The starting design is a 65-residue minibinder of three helices, which sets its second and third helices against a surface-adhesin protein E-like domain-containing protein from an unclassified Polaromonas.

Target sequence, possibly one domain of the protein: MKTLIMLCCLWCHTLAHAGTDWFNIMGDAADESVNTIEVDPTPVSITGDTRIMRVRVSRSQDRANWDGVIYRSYVSEVLFECPQGVARFLSIDYYRVPGWKGEPYLRREYSQTEPRMMQFRDVEPNPHQRIIRAACQTSNIINN

Starting design: QDYEELLQRLVKIGRRYFSDEELAAIVAFIAVFLKDDLSNESEARDAVEQFRRFIERRRRRRRRQ

All structures and binding outcomes here come from computational prediction, not from measurement.

On binder helix 2, Phe29 and Phe33 fill a hydrophobic patch around target Phe23, Ile25 and Ala134, while the preceding turns lie along target Pro41 to Pro43, Ile141 and Ile142. Binder Asp36, in the following loop, pairs with target Arg130 and Arg133. Helix 3 covers target Asp21 to Asn24.

Variant 1 puts asparagine in place of Ala24, which rests on target Ile142, and tryptophan in place of Asp36, the partner of those two arginines. Predicted affinity increases greatly, and this becomes the running best. The new asparagine hydrogen-bonds to the target backbone at Ser139, Ile141 and Ile142, while Trp36 finds no stable partner. Those bonds may explain the gain, though this variant cannot separate the two swaps.

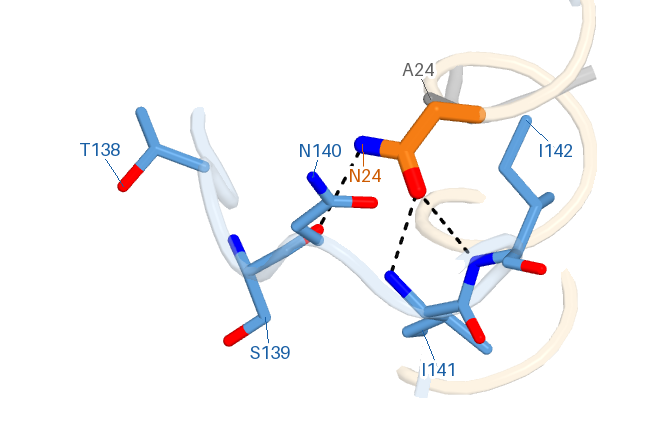
Asparagine (orange) in place of Ala24 (gray), beside target Thr138 to Ile142 (blue). Dashes in these pictures mark polar contacts in a single prediction; the text follows the consensus of the predictions, so the two can differ.

Variant 2 restores aspartate in place of the unengaged Trp36. It comes out far ahead in the prediction and becomes the running best. The salt bridges to target Arg130 and Arg133 return, and binder Leu38 and Glu43 also reach Arg130, suggesting that this basic patch favors an acid over an aromatic ring. Binder Asn24 is now the only difference from the start, so it accounts for the large net gain. Here it merely rests against target Ile142, however, leaving the role of its hydrogen bonds uncertain.

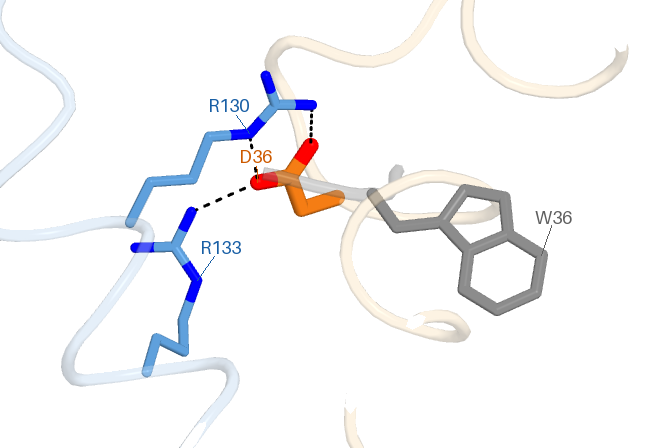
Aspartate in place of Trp36, near target Arg130 and Arg133, with the old binder overlaid on the new pose.

Variant 3 has isoleucine in place of Ala28, which touches target Gln137 from helix 2, and methionine in place of Arg58, which pairs with target Asp21 from helix 3. Together they are predicted to impair binding severely. Ile28 adds target Ser139 and Ile141, but Met58 only grazes Asp21, and the salt bridges to target Arg130 disappear. Crowding, lost charge pairing or both could be responsible.

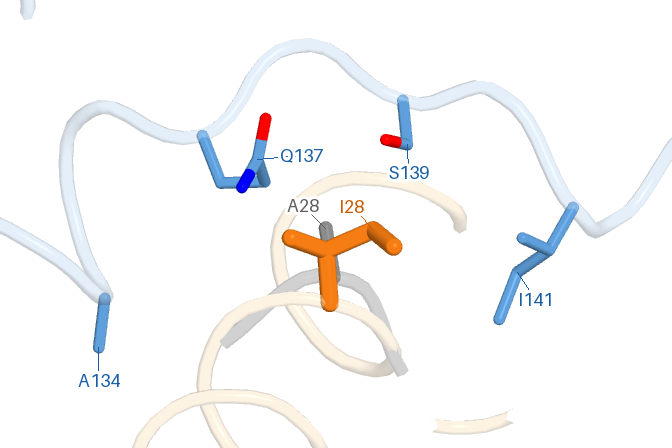
Isoleucine in place of Ala28, among target Ala134, Gln137, Ser139 and Ile141.

Variant 4 carries two helix 2 swaps: glutamine in place of Glu21, which has no lasting contact in the running best, and valine in place of Ala25, which sits on target Pro43. Predicted affinity decreases sharply. Gln21 reaches target Ile46, and Val25 gains target Pro41 as binder Phe29 loses it, hinting at a displaced helix.

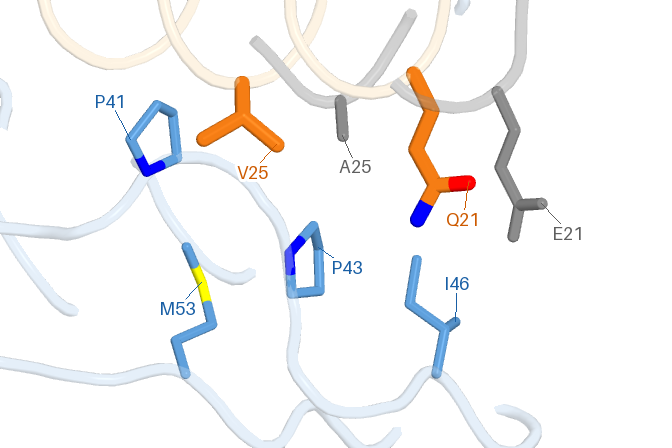
Valine in place of Ala25 and glutamine in place of Glu21, with target Pro41, Pro43, Ile46 and Met53.

Variant 5 has only valine in place of Ala25, against target Pro43. It falls far behind in the prediction, so this swap is enough to cause a loss. Valine adds target Met53, but binder Val32 loses target Gln137 and binder Phe33 loses target Ala134. The branched side chain probably props up a helix that alanine lets lie close.

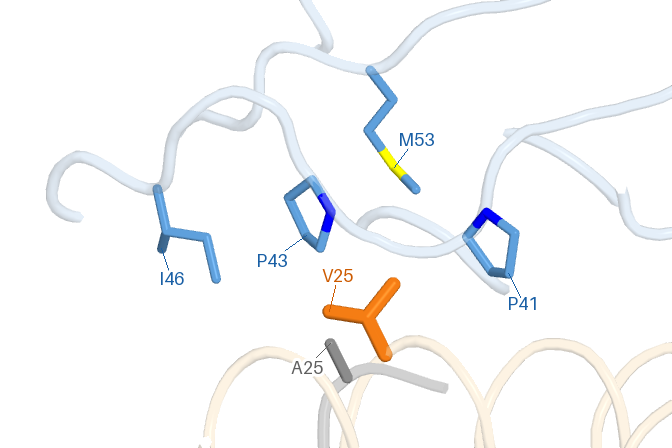
Valine in place of Ala25, near target Pro41, Pro43 and Met53.

Variant 6 puts tryptophan in place of Phe29, whose pocket comprises target Phe23, Ile25, Val39, Pro41, Met53, Ala134 and Ala135. The swap is predicted to be very damaging. The indole gains target Ile131 and loses Phe23, while binder Ile30, Val32 and Phe33 each shed a contact. The larger ring seems to fit only at its neighbors' expense.

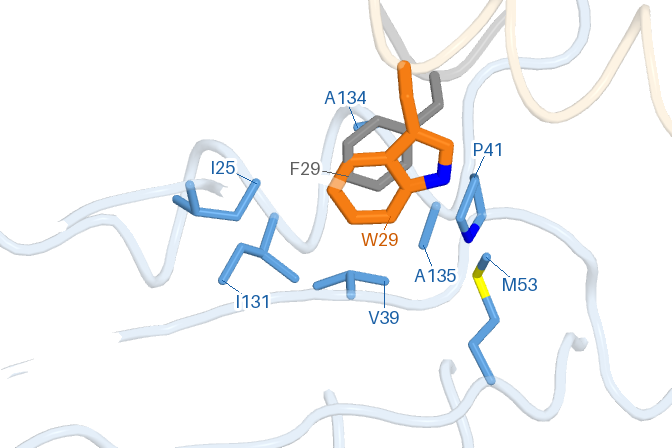
Tryptophan in place of Phe29, surrounded by target Ile25, Val39, Pro41, Met53, Ile131, Ala134 and Ala135.

Variant 7 combines glutamine in place of the free Glu21 with glutamate in place of Gln50, a helix 3 residue that touches target Phe23 and hydrogen-bonds to the backbone of target Asn24. Predicted affinity drops steeply. Gln21 meets target Ile46, Glu50 keeps only Phe23, and the bridges to target Arg130 break. Glutamate lacks the amide's hydrogen-bond donor, which may explain the missing backbone bond.

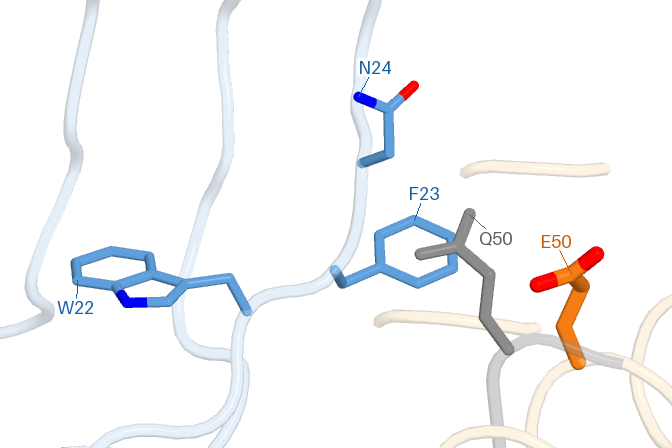
Glutamate in place of Gln50, beside target Trp22, Phe23 and Asn24.

Variant 8 has glutamine in place of Glu43 and leucine in place of Arg57, helix 3 residues that pair with target Arg130 and Asp21 respectively. It comes out far behind in the prediction. Gln43 disengages, Leu57 touches Asp21 without offsetting its charge, and binder Arg58 loses its bridge too. Weaker charge pairing at both ends of the helix is the likely cause.

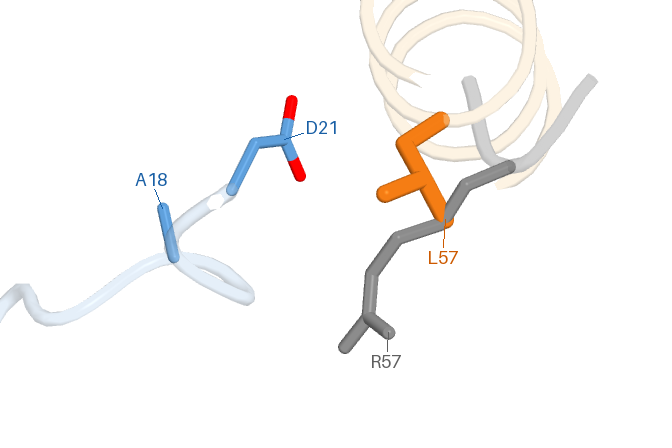
Leucine in place of Arg57, near target Ala18 and Asp21.

Variant 9 puts glutamine in place of the unpartnered Glu21 and lysine in place of Arg61, which bridges to target Asp21. The pair is predicted to be tolerated, with binding about level, and is not carried forward. Gln21 brushes target Ile46 and Lys61 has no settled contact. This bridge may be dispensable because binder Arg57 and Arg58 still serve Asp21.

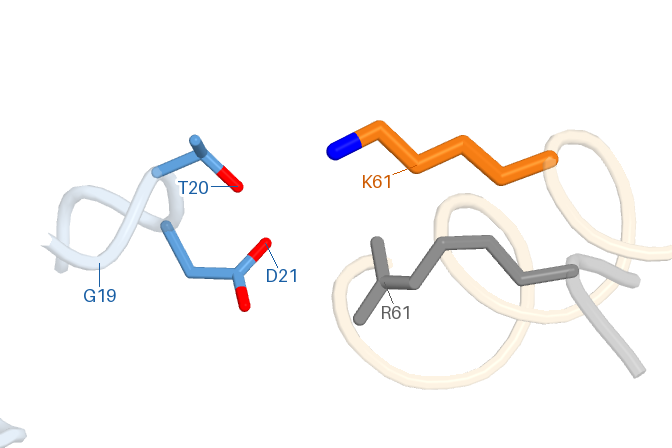
Lysine in place of Arg61, near target Gly19, Thr20 and Asp21.

Variant 10 joins isoleucine in place of Ala28, on target Gln137, with lysine in place of Arg61, at target Asp21. Predicted affinity decreases greatly. Lysine keeps the salt bridge this time and bonds to the backbone of target Thr20. Ile28 again spreads to target Ser139 and Ile141 while binder Phe33 leaves target Ala134, making bulk at position 28 the likelier cause.

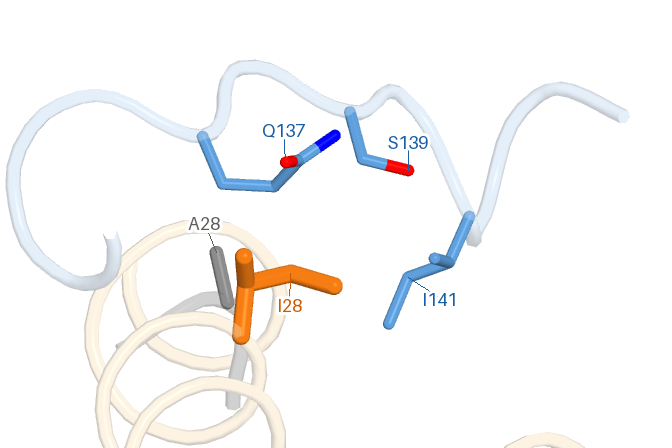
Isoleucine in place of Ala28, facing target Gln137, Ser139 and Ile141.

Variant 11 has glutamine in place of Glu22, which skims target Thr42 from early in helix 2. This is predicted to impair binding strongly. Gln22 sits more fully against Thr42 and no other contact changes, so the contacts do not explain the result.

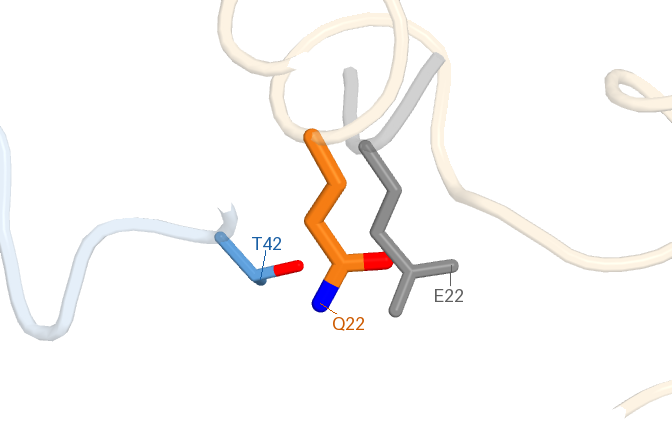
Glutamine in place of Glu22, next to target Thr42.

Variant 12 puts valine in place of Ile26, which leans on target Pro41 from helix 2. The prediction places it far behind. Valine keeps Pro41 and adds target Thr42, while binder Leu38 leaves target Arg130. Having one carbon fewer may loosen the fit, though the contacts hardly account for so large a loss.

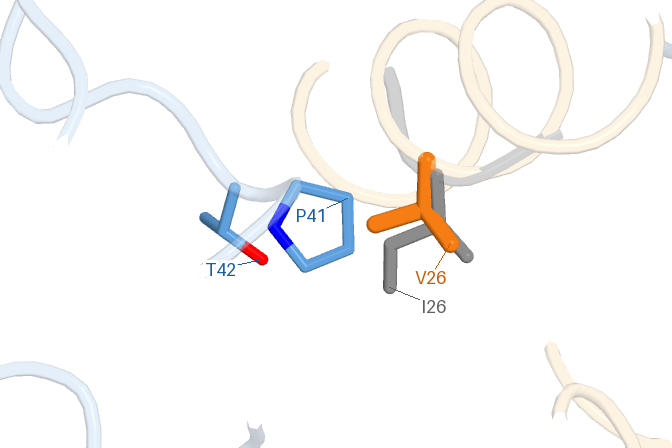
Valine in place of Ile26, beside target Pro41 and Thr42.

Variant 13 has alanine in place of Glu22, in light contact with target Thr42, and aspartate in place of Glu43, paired with target Arg130. The combination is predicted to be highly damaging. Ala22 settles on Thr42, Asp43 makes no bridge, and binder Phe29 loses target Pro41 and Met53. Aspartate may be too short to reach, although either swap could contribute.

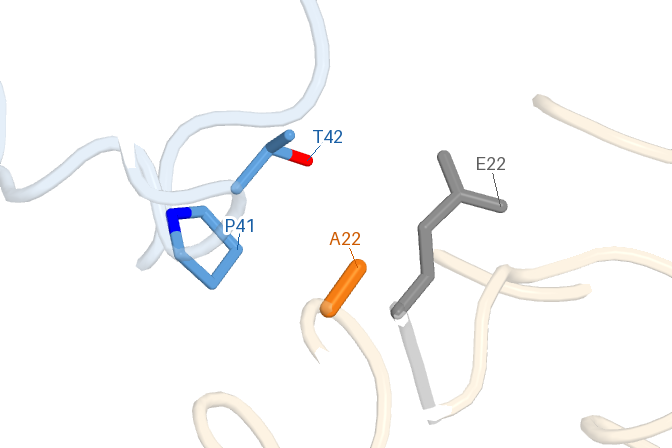
Alanine in place of Glu22, near target Pro41 and Thr42.

Variant 14 puts alanine in place of Phe33, which covers target Phe23, Ile25, Arg130 and Ala134. Predicted affinity falls sharply. Alanine holds none of these, and binder Leu38 and Glu43 also release Arg130. The ring appears both to bury hydrophobic surface and to position that arginine.

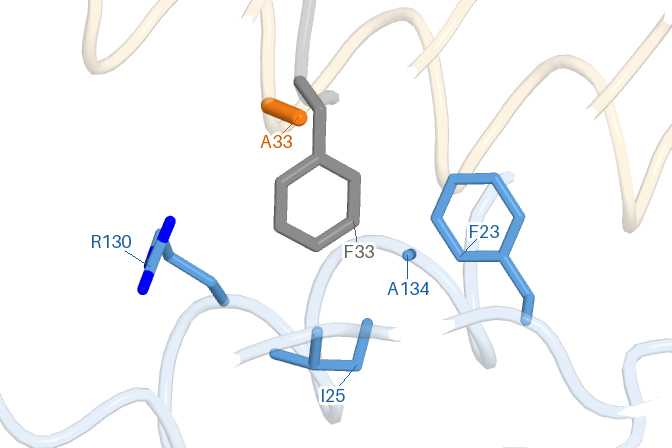
Alanine in place of Phe33, with target Phe23, Ile25, Arg130 and Ala134.

Variant 15 has tryptophan in place of Ser39, a loop residue just reaching target Arg130, and asparagine in place of Phe54, which spans target Asp21, Trp22, Phe23 and Pro41 from helix 3. It comes out far behind in the prediction. Trp39 finds Phe23, but Asn54 retains only Asp21. The added ring probably cannot make up for the lost one.

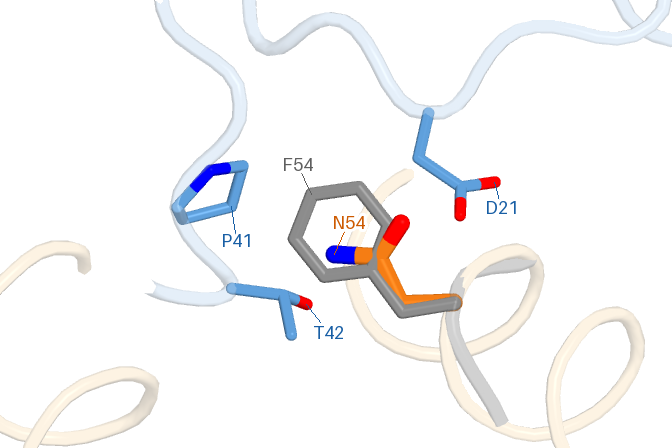
Asparagine in place of Phe54, near target Asp21, Pro41 and Thr42, with the old binder overlaid on the new pose.

Variant 16 has only glutamine in place of Glu21, which lacks a regular partner. Predicted affinity is essentially unchanged, and the running best stays. Gln21 is equally unengaged. Its neutrality suggests that the loss in variant 7 comes from glutamate at position 50.

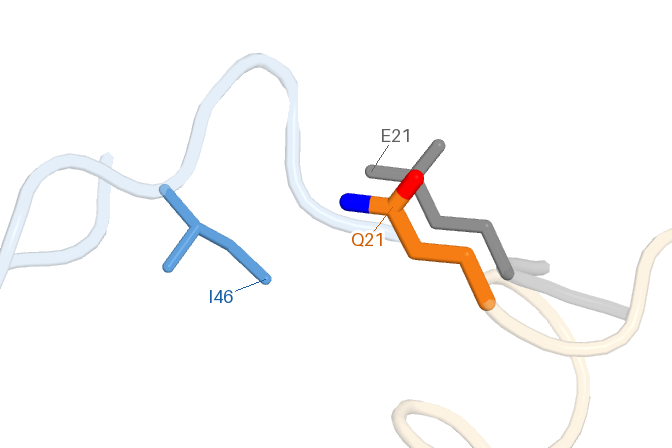
Glutamine in place of Glu21, with target Ile46.

Variant 17 puts aspartate in place of Ala31, which has no consistent contact from helix 2, and tyrosine in place of Ser39, at the edge of target Arg130. The pair is predicted to impair binding, though less than the other losses so far. Asp31 meets target Ile141, Tyr39 stays free, and the packing along helix 2 shifts. A charge against a hydrophobic side chain may be part of the cost.

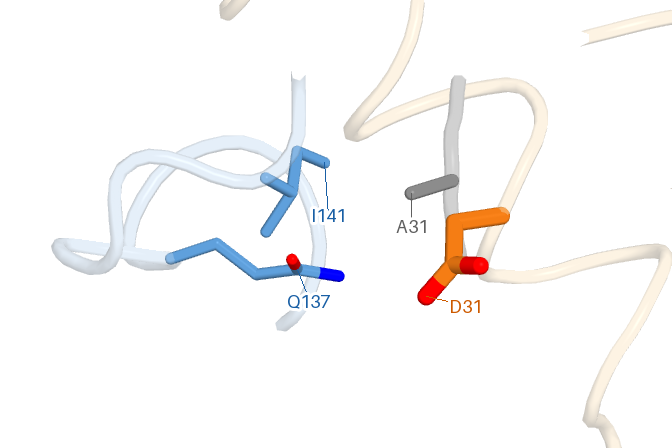
Aspartate in place of Ala31, near target Gln137 and Ile141.

Variant 18 has only isoleucine in place of Ala28, on target Gln137. Predicted affinity decreases greatly, so this swap could suffice to explain variants 3 and 10. It again adds target Ser139 and Ile141, but binder Phe29 loses target Phe23 and binder Phe33 loses target Ala134. As at position 25, extra bulk seems to unseat the aromatic core.

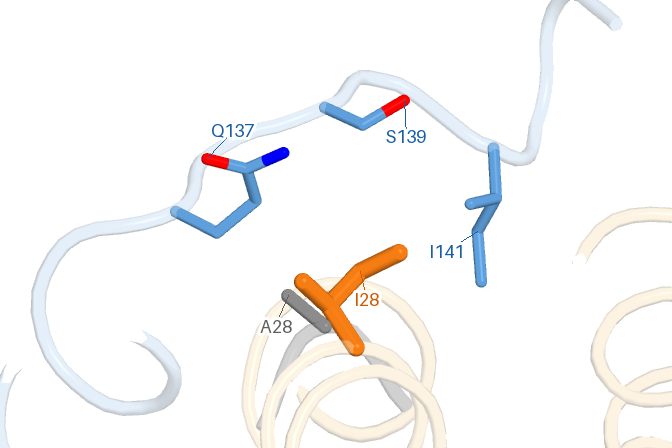
Isoleucine in place of Ala28, alongside target Gln137, Ser139 and Ile141.

Variant 19 has valine in place of Phe33, over target Phe23, Ile25, Arg130 and Ala134, and tryptophan in place of Glu43, which bridges to Arg130. These swaps are predicted to be severely damaging. Valine keeps all but Ala134 and makes a backbone hydrogen bond to Arg130. Trp43 finds no partner, and binder Asp36 loses its bridge to that arginine. Reduced burial and lost charge pairing probably both matter.

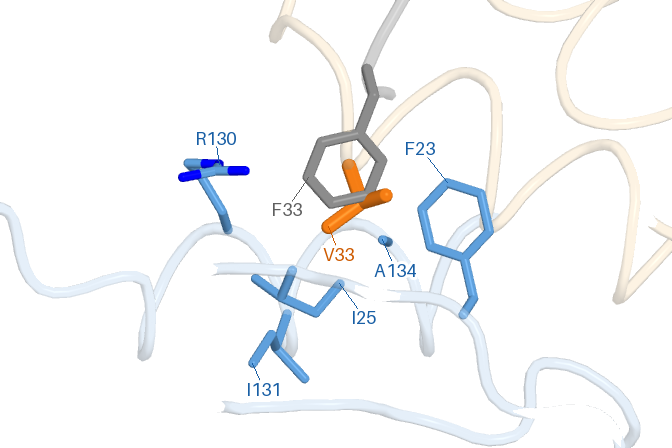
Valine in place of Phe33, with target Phe23, Ile25, Arg130, Ile131 and Ala134.

The overall best is variant 2, which differs from the start only by asparagine in place of Ala24 and is predicted to bind far better, with a confidently modelled interface.

Final design: QDYEELLQRLVKIGRRYFSDEELNAIVAFIAVFLKDDLSNESEARDAVEQFRRFIERRRRRRRRQ

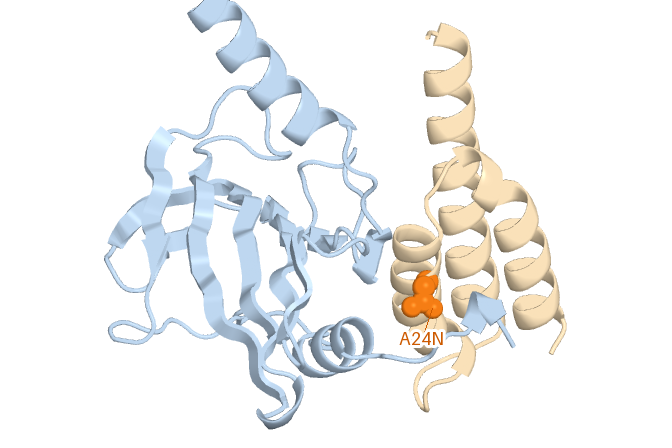
The final complex, with the target pale blue, the binder pale orange and the asparagine in place of Ala24 as orange spheres.

The predictions favor a binder with phenylalanines at 29 and 33 in the hydrophobic patch around target Phe23, Ile25 and Ala134, supported by isoleucine at 26 and probably phenylalanine at 54. They favor alanine at 25 and 28, where helix 2 lies close, and asparagine at 24, facing the target backbone near Ile142.

Around that core, they favor aspartate at 36 for target Arg130 and Arg133, and glutamate at 22 for reasons that remain unclear. Evidence from paired swaps also supports glutamate at 43, glutamine at 50 and arginines at 57 and 58 facing target Asp21. Glutamine at binder position 21 is tolerated, as is lysine at 61 alongside it. The predictions argue against resizing the core side chains, removing the main salt bridges, or adding bulk at 25 and 28, even when that bulk makes new contacts.